Reading the interface of a minibinder for a phospholipase A2-like protein

The target, a phospholipase A2-like protein from Branchiostoma (possibly one domain of it): MLTVLVAVALCGMASATPQTKFAINYPGTLWCGTGTPNADPYEPQLGNPPSVDRCCLGHYLCPDYIPAWAEKYGMTNMRPHTITSCDCGRTLYACLQDEYYDNPAVQTEAEAVGYLFSNVMGACFEWEEGPDGSPMAVPAYLPLWSTS

The starting binder, 64 residues long: MSENLSPEERLYAKKRAGFRLFLVLALKRLRDTGAPEEEIREYERILRDLDAGKTEPEDFMPFH

Predicted structure:
């Protein structure tokens, strides 16, 4: 007796949530996005514009981070992406603000990257003292990008 | 006239608007630099899907 496997076609199932490996970067940059660049962060390689990409490289090198779905520092990261300490996020925000105000040639790029990292990837963690005096992470958000 | 949006709904609206602006600026750069048409069409599709409510900004956060 021959057994026939029938593949079930999934059509119209908009509620399905496939895992996506979709990286999104500001075009031309190596470090300004969600992808893993094909570059060594310890060899100073920058995309374009290099001043904005340098801000993003600094953020990529943040020493304090919690990978997607991981538990670290007493906190579980319930997001599908790595979050960094808010200290790293604030440093990036300030770096992009400086480029926005001080470097007209890259103002658009600083703004675009600012919206990506602050509005979309603004989740971060703050340090608080745990019950036993050791540091632990608590969830927080960066301010939304603003140039007022 | 306007409905009361919760603080969370208001925050989300601003996050989505910021992602939309990022996509618009990214598309302009892709076009200005002569990026492959396939890449341009992919960003155009993301923007259409965002506007139609078919995708969320968080859908573009890959695992590390």
């Amino acid at each position: 007796m021959l057994t026939v496997l029938v593949a079930v076609a999934l059509c119209g199932m908009a509620s399905a949530t496939p895992q996506t490996k979709f990286a999104i970067n500001y075009p031309g940059t190596l470090w300004c996005g969600t992808g893993t660049p094909n570059a060594d962060p310890y060899e100073p390689q920058l995309g374009n514009p290099p001043s904005v990409d340098r801000c993003c490289l600094g953020h990529y090198l943040c020493p304090d981070y919690i990978p997607a779905w991981a538990e670290k520092y007493g906190m579980t990261n319930m997001r599908p992406h790595t979050i960094t300490s808010c200290d790293c996020g604030r440093t990036l925000y300030a770096c992009l603000q400086d480029e926005y105000y001080d470097n007209p040639a890259v103002q658009t790029e600083a703004e675009a990257v600012g919206y990506l990292f602050s509005n979309v990837m603004g989740a971060c963690f703050e340090w608080e003292e745990g019950p036993d005096g050791s540091p632990m992470a608590v969830p927080a958000y960066l301010p939304l990008w603003s140039t007022s | 006239m306007s409905e009361n949006l919760s603080p969370e709904e208001r925050l989300y609206a601003k996050k989505r608007a910021g992602f939309r602006l990022f996509l618009v600026l990214a598309l302009k750069r892709l076009r200005d630099t002569g990026a492959p048409e396939e890449e341009i069409r992919e960003y155009e599709r993301i923007l259409r899907d965002l506007d139609a409510g078919k995708t969320e900004p968080e859908d573009f956060m890959p695992f590390h």

The site combines a helical stretch of the target, T108 to V120, with loops that include Q19 to G28, T34 to T36 and R79 to H81. The binder faces it with two helices and a C-terminal loop. Every structure and outcome here comes from prediction, and none from measurement. Each trial starts from the best design so far and is judged against it.

1. H64, the binder's last residue, only grazes target T36 and T82. How would you rate H64->Q for binding? Result: beneficial, by prediction, and the change is kept. The glutamine brushes target A68 and P80 instead, contacts too faint to explain the gain.

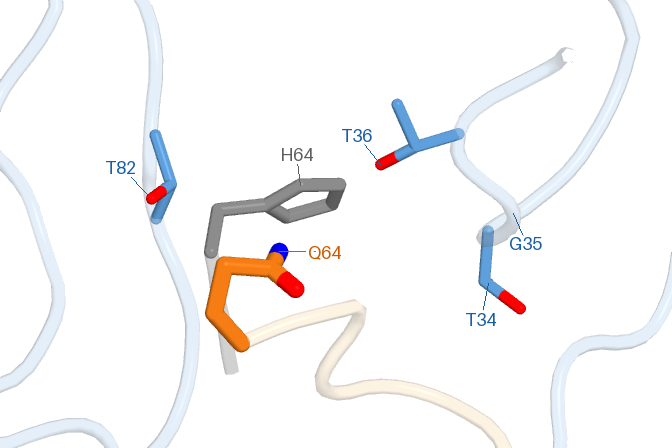
H64->Q near target T34, G35, T36 and T82, with the old side chain gray, the new one orange and target residues blue. Throughout, dashed lines are the polar contacts of just the one model drawn; the text goes by what most predictions agree on, which may be fewer bonds.

2. P62, in the binder's terminal loop, lightly touches target P80 and H81. With P62->Q, would the binder hold on more firmly? Result: yes, more firmly in the model, so this change is kept too. Q62 rests against target A23 and G35 and forms a backbone-to-backbone hydrogen bond with T34. Removing proline frees a backbone NH and loosens the chain, which may let the loop settle.

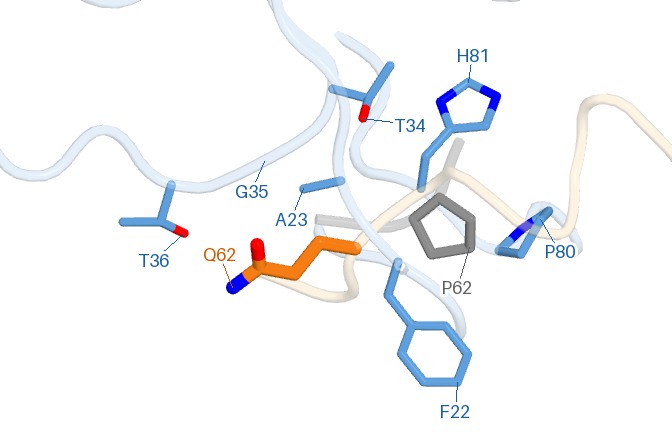
P62->Q among target A23, T34, G35, P80 and H81.

3. Y43, on the binder's second helix, lies against target I24 and P27 and hydrogen-bonds to the backbone of N25. Is Y43->H a neutral change? Result: yes, neutral as computed, and it is not adopted. The smaller ring just reaches target I24, and binder Q62 loses its bond to target T34. Neither hydrogen bond seems essential.

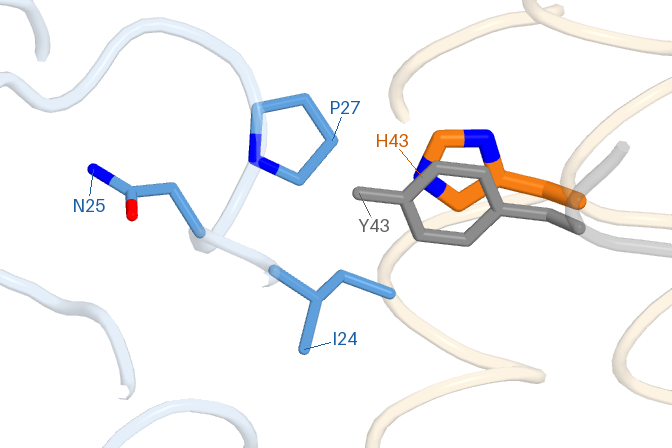
Y43->H beside target I24, N25 and P27.

4. K14, on the binder's first helix, touches target L144 and makes a backbone hydrogen bond to N119, while M61 in the binder's loop meets target H81 and V120. Does K14->E/M61->A strengthen or weaken the complex? Result: it is predicted to weaken it and is dropped. E14 keeps the lysine's contacts, but A61 loses target V120. Other contacts shift, including a new salt bridge from binder E58 to target R79. The shortened methionine is a suspect, though this pair cannot prove it.

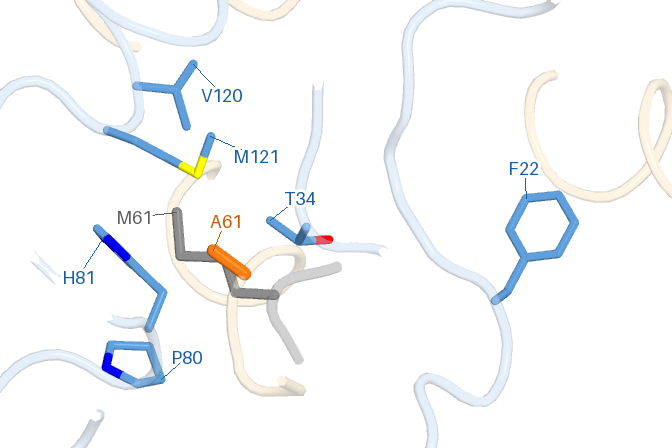
M61->A amid target T34, P80, H81, V120 and M121.

5. T55, in the binder's loop, has no lasting contact with the target. How does T55->V rate? Result: neutral, the prediction suggests, and threonine stays. Valine is similar in size and also makes no lasting contact. Binder Q62's bond to target T34 again disappears at no evident cost.

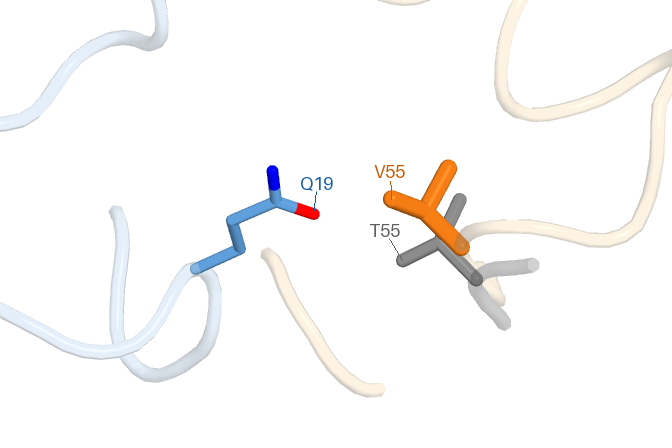
T55->V with target Q19.

6. R29, on the binder's first helix, lies along target Y26 and P27, hydrogen-bonds to the backbones of P27 and N48, and forms a salt bridge with E109. Would R29->S give a firmer hold? Result: no, the predicted hold is far weaker, and the change is rejected. The binder can no longer be placed reliably. Serine presumably lacks both the reach and the charge to replace arginine.

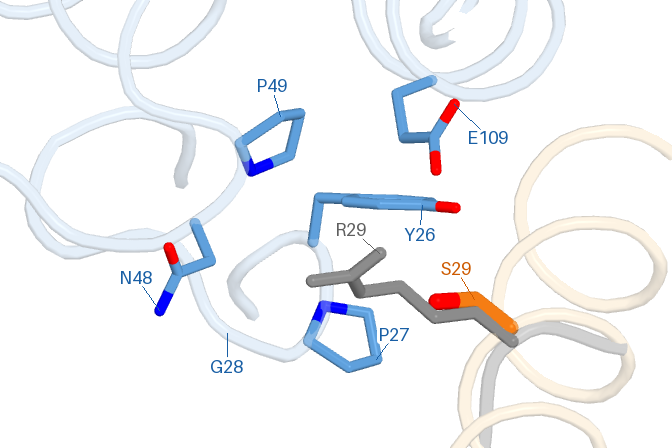
R29->S overlaid on the earlier pose, with target Y26, P27, N48 and E109.

7. Binder Y43 contacts target I24, N25 and P27, and binder M61 contacts target H81 and V120. Is Y43->F/M61->A neutral for binding? Result: no, it is predicted to be detrimental and is set aside. F43, lacking the hydroxyl, retains only target I24, and A61 only H81. M61->A has now appeared in two losing pairs, though its partners may share the blame.

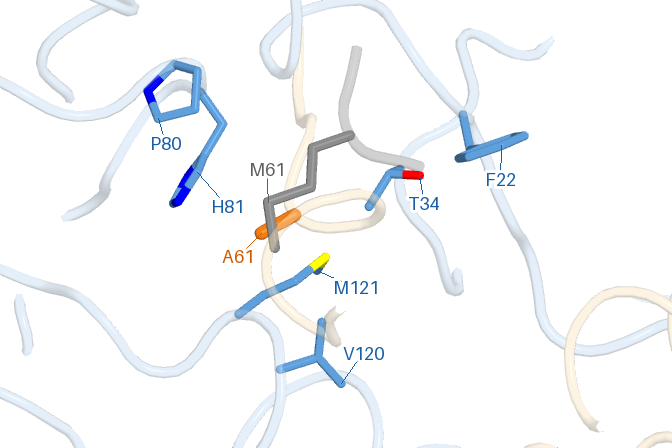
M61->A with target T34, P80, H81, V120 and M121.

8. Binder K14 meets target L144 and makes its backbone bond to N119. Does K14->S strengthen or weaken the complex? Result: it does neither in the model, and is not carried forward. Serine preserves both interactions, so lysine's length and positive charge appear dispensable.

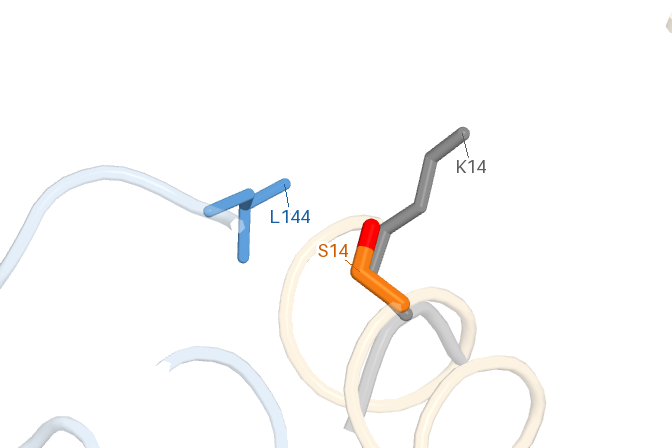
K14->S next to target L144.

9. Binder R29 links target Y26, P27, N48 and E109, while binder Y43 meets target I24, N25 and P27. How would you rate R29->I/Y43->M? Result: very harmful, by prediction, and it is discarded. No dependable binding arrangement emerges. Isoleucine cannot supply arginine's polar bonds, which may be explanation enough, but the methionine's share is unknown.

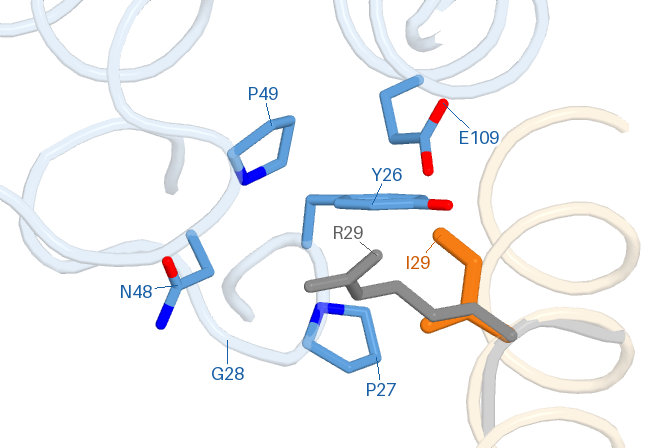
R29->I overlaid on the earlier pose, with target Y26, P27, N48 and E109.

10. The binder's F22, on its first helix, nestles among target I24, Y26, A112 and L116. Binder D59, in the loop, skims target T20, K21 and F22. Would F22->W/D59->L tighten the grip? Result: no, the computed grip is far looser, and neither change is kept. The complex becomes uncertain. Tryptophan may be too large for this hydrophobic pocket, although replacing the aspartate could also disturb the loop.

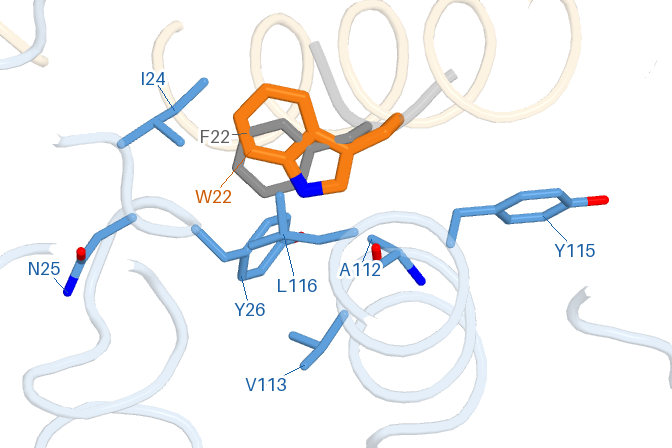
F22->W with target I24, Y26, A112 and L116.

11. F19, on the binder's first helix, covers target V120, and F63, in its loop, touches target A68 and P80. Is F19->T/F63->L neutral? Result: no, it is predicted to be severely detrimental and is dropped. The model finds no convincing placement. Losing two aromatic rings plausibly strips away hydrophobic contact, but their roles cannot be separated here.

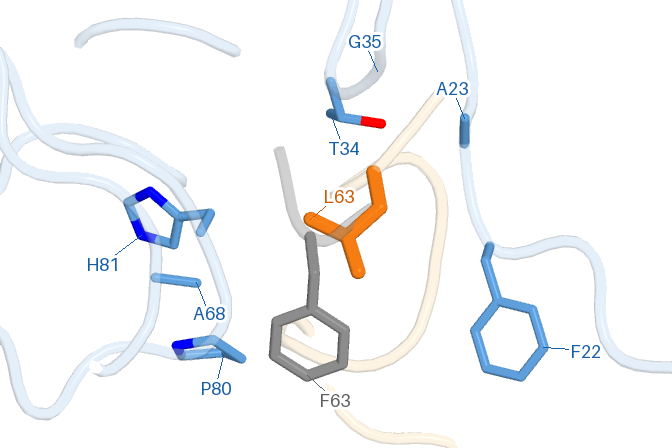
F63->L overlaid on the earlier pose, with target A68, P80 and H81.

12. Binder R29 reaches past target Y26 and P27 to N48 and E109. Does R29->G strengthen or weaken the complex? Result: it greatly weakens the modelled complex, so arginine stays. The binder's position is again unresolved. Glycine can destabilize a helix, but since serine also fails, the missing arginine side chain is the likelier common cause.

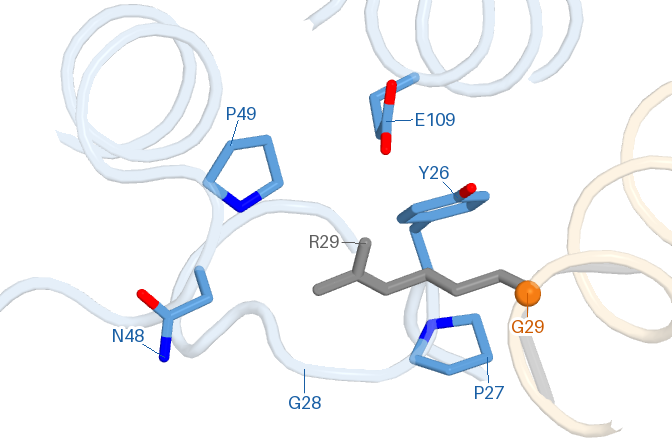
R29->G overlaid on the earlier pose, with target Y26, P27, N48 and E109.

13. On the binder's first helix, K14 contacts target N119 and L144, and L21 leans on target Y115. How does K14->E/L21->I rate? Result: beneficial, as computed, and the pair joins the best design so far. Both new residues keep the same partners, while binder F63 leaves target P80. These contacts do not explain the gain, and neither change can be credited alone.

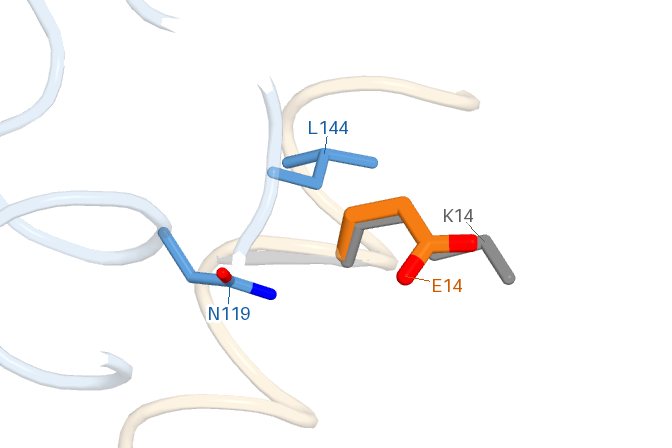
K14->E beside target N119 and L144.

14. Binder E14 now touches target L144 and makes the backbone bond to N119. With E14->L, would the binder hold on more firmly? Result: no, far less firmly by prediction, and glutamate remains. No trustworthy complex is found. Lysine, serine and glutamate are all accommodated, so this position seems to prefer a polar side chain, despite the target leucine nearby.

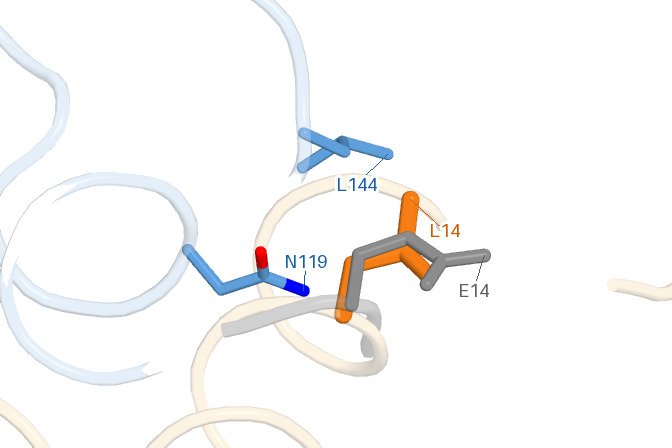
E14->L overlaid on the earlier pose, with target N119 and L144.

15. In the best design so far, binder M61 nestles among target T34, P80, H81, V120 and M121. Is M61->A alone a neutral change? Result: no, it is strongly detrimental in the model and is rejected. Alanine touches only target H81. Methionine's long, flexible side chain probably fills a hollow that a methyl group cannot, which would also account for the losses in trials 4 and 7.

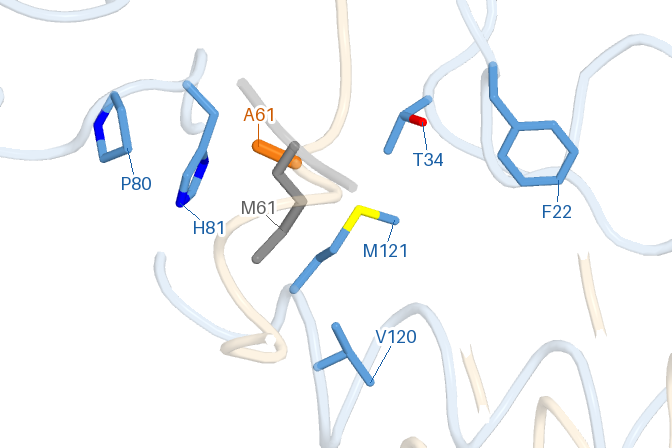
M61->A surrounded by target T34, P80, H81, V120 and M121.

16. G18, on the binder's first helix, makes glancing contact with target Y115, N119 and V120. Does G18->L strengthen or weaken the complex? Result: it sharply weakens the predicted complex and is not kept. The binder has no reliable docking position. Glycine likely lets the helix approach the target closely, leaving no room for leucine.

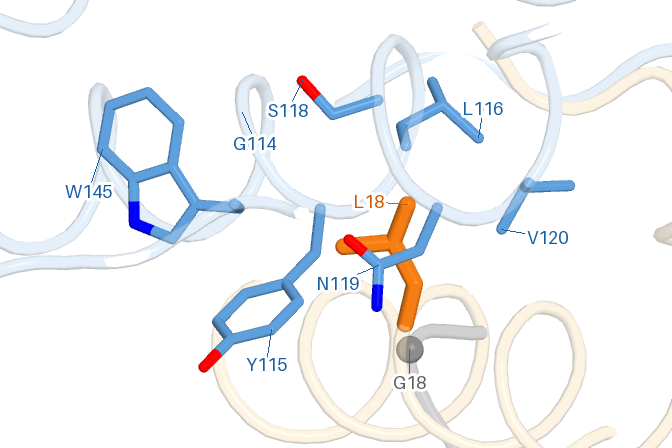
G18->L overlaid on the earlier pose, with target Y115, N119 and V120.

17. Binder F63 now rests against the target's F22. How would you rate F63->Y? Result: neutral, by prediction, and phenylalanine stays. The tyrosine only brushes target P80. This ring changes partners between designs, suggesting a loosely held position that tolerates a hydroxyl.

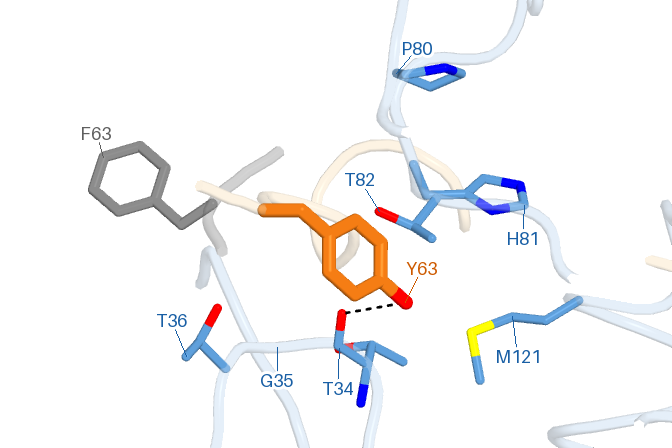
F63->Y, with the old binder overlaid on the new pose, near target T34, P80 and H81.

18. Binder F19 lies against target I24 and V120, and binder F22 against target I24, Y26, A112 and L116. Would F19->Y/F22->K give a firmer hold? Result: no, the computed hold is far weaker, and the pair is discarded. The model cannot settle on a complex. Burying a charge or a hydroxyl in this oily patch is probably costly, and either could be responsible.

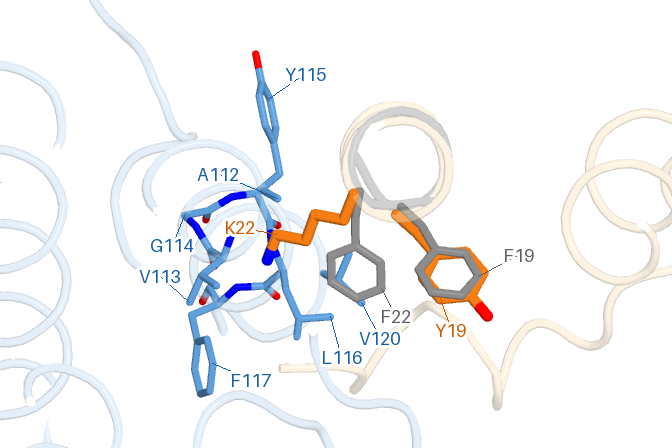
F19->Y/F22->K overlaid on the earlier pose, with target A112, Y115, L116 and V120.

The best design overall comes from trial 13 and carries K14->E/L21->I/P62->Q/H64->Q. It is predicted to bind far better than the start, with a confidently modelled interface, although Q62's early contacts are no longer evident.

Its sequence: MSENLSPEERLYAEKRAGFRIFLVLALKRLRDTGAPEEEIREYERILRDLDAGKTEPEDFMQFQ

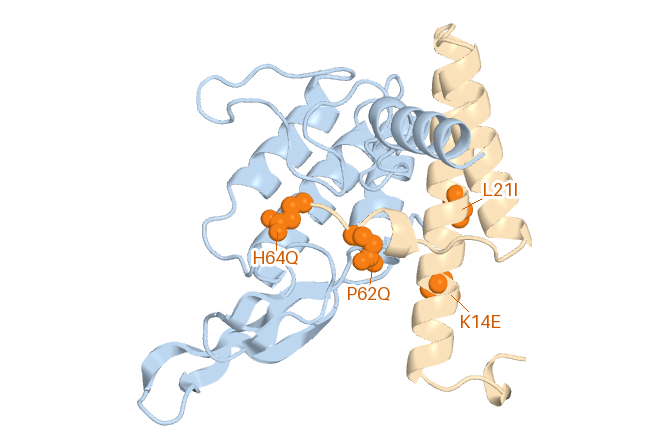
The final complex, with the target pale blue, the binder pale orange and side chains that differ from the start as orange spheres.

What does this target want? The predictions favor arginine at binder position 29, reaching target E109 and the backbones of P27 and N48, and methionine at 61, filling the space around target H81, V120 and M121. They favor keeping the binder's F19 and F22 over the hydrophobic surface of target I24, Y26, A112, L116 and V120, though these were only changed in pairs. Binder position 18 appears to need very little bulk, 14 a polar side chain, and 21 suits an aliphatic one against target Y115. Glutamine is favored at binder positions 62 and 64, while 43, 55 and 63 each tolerate a similar residue. The predictions argue against shortening binder R29 or M61, placing leucine at 14 or 18, and, less certainly, adding bulk or polarity at the two central phenylalanines.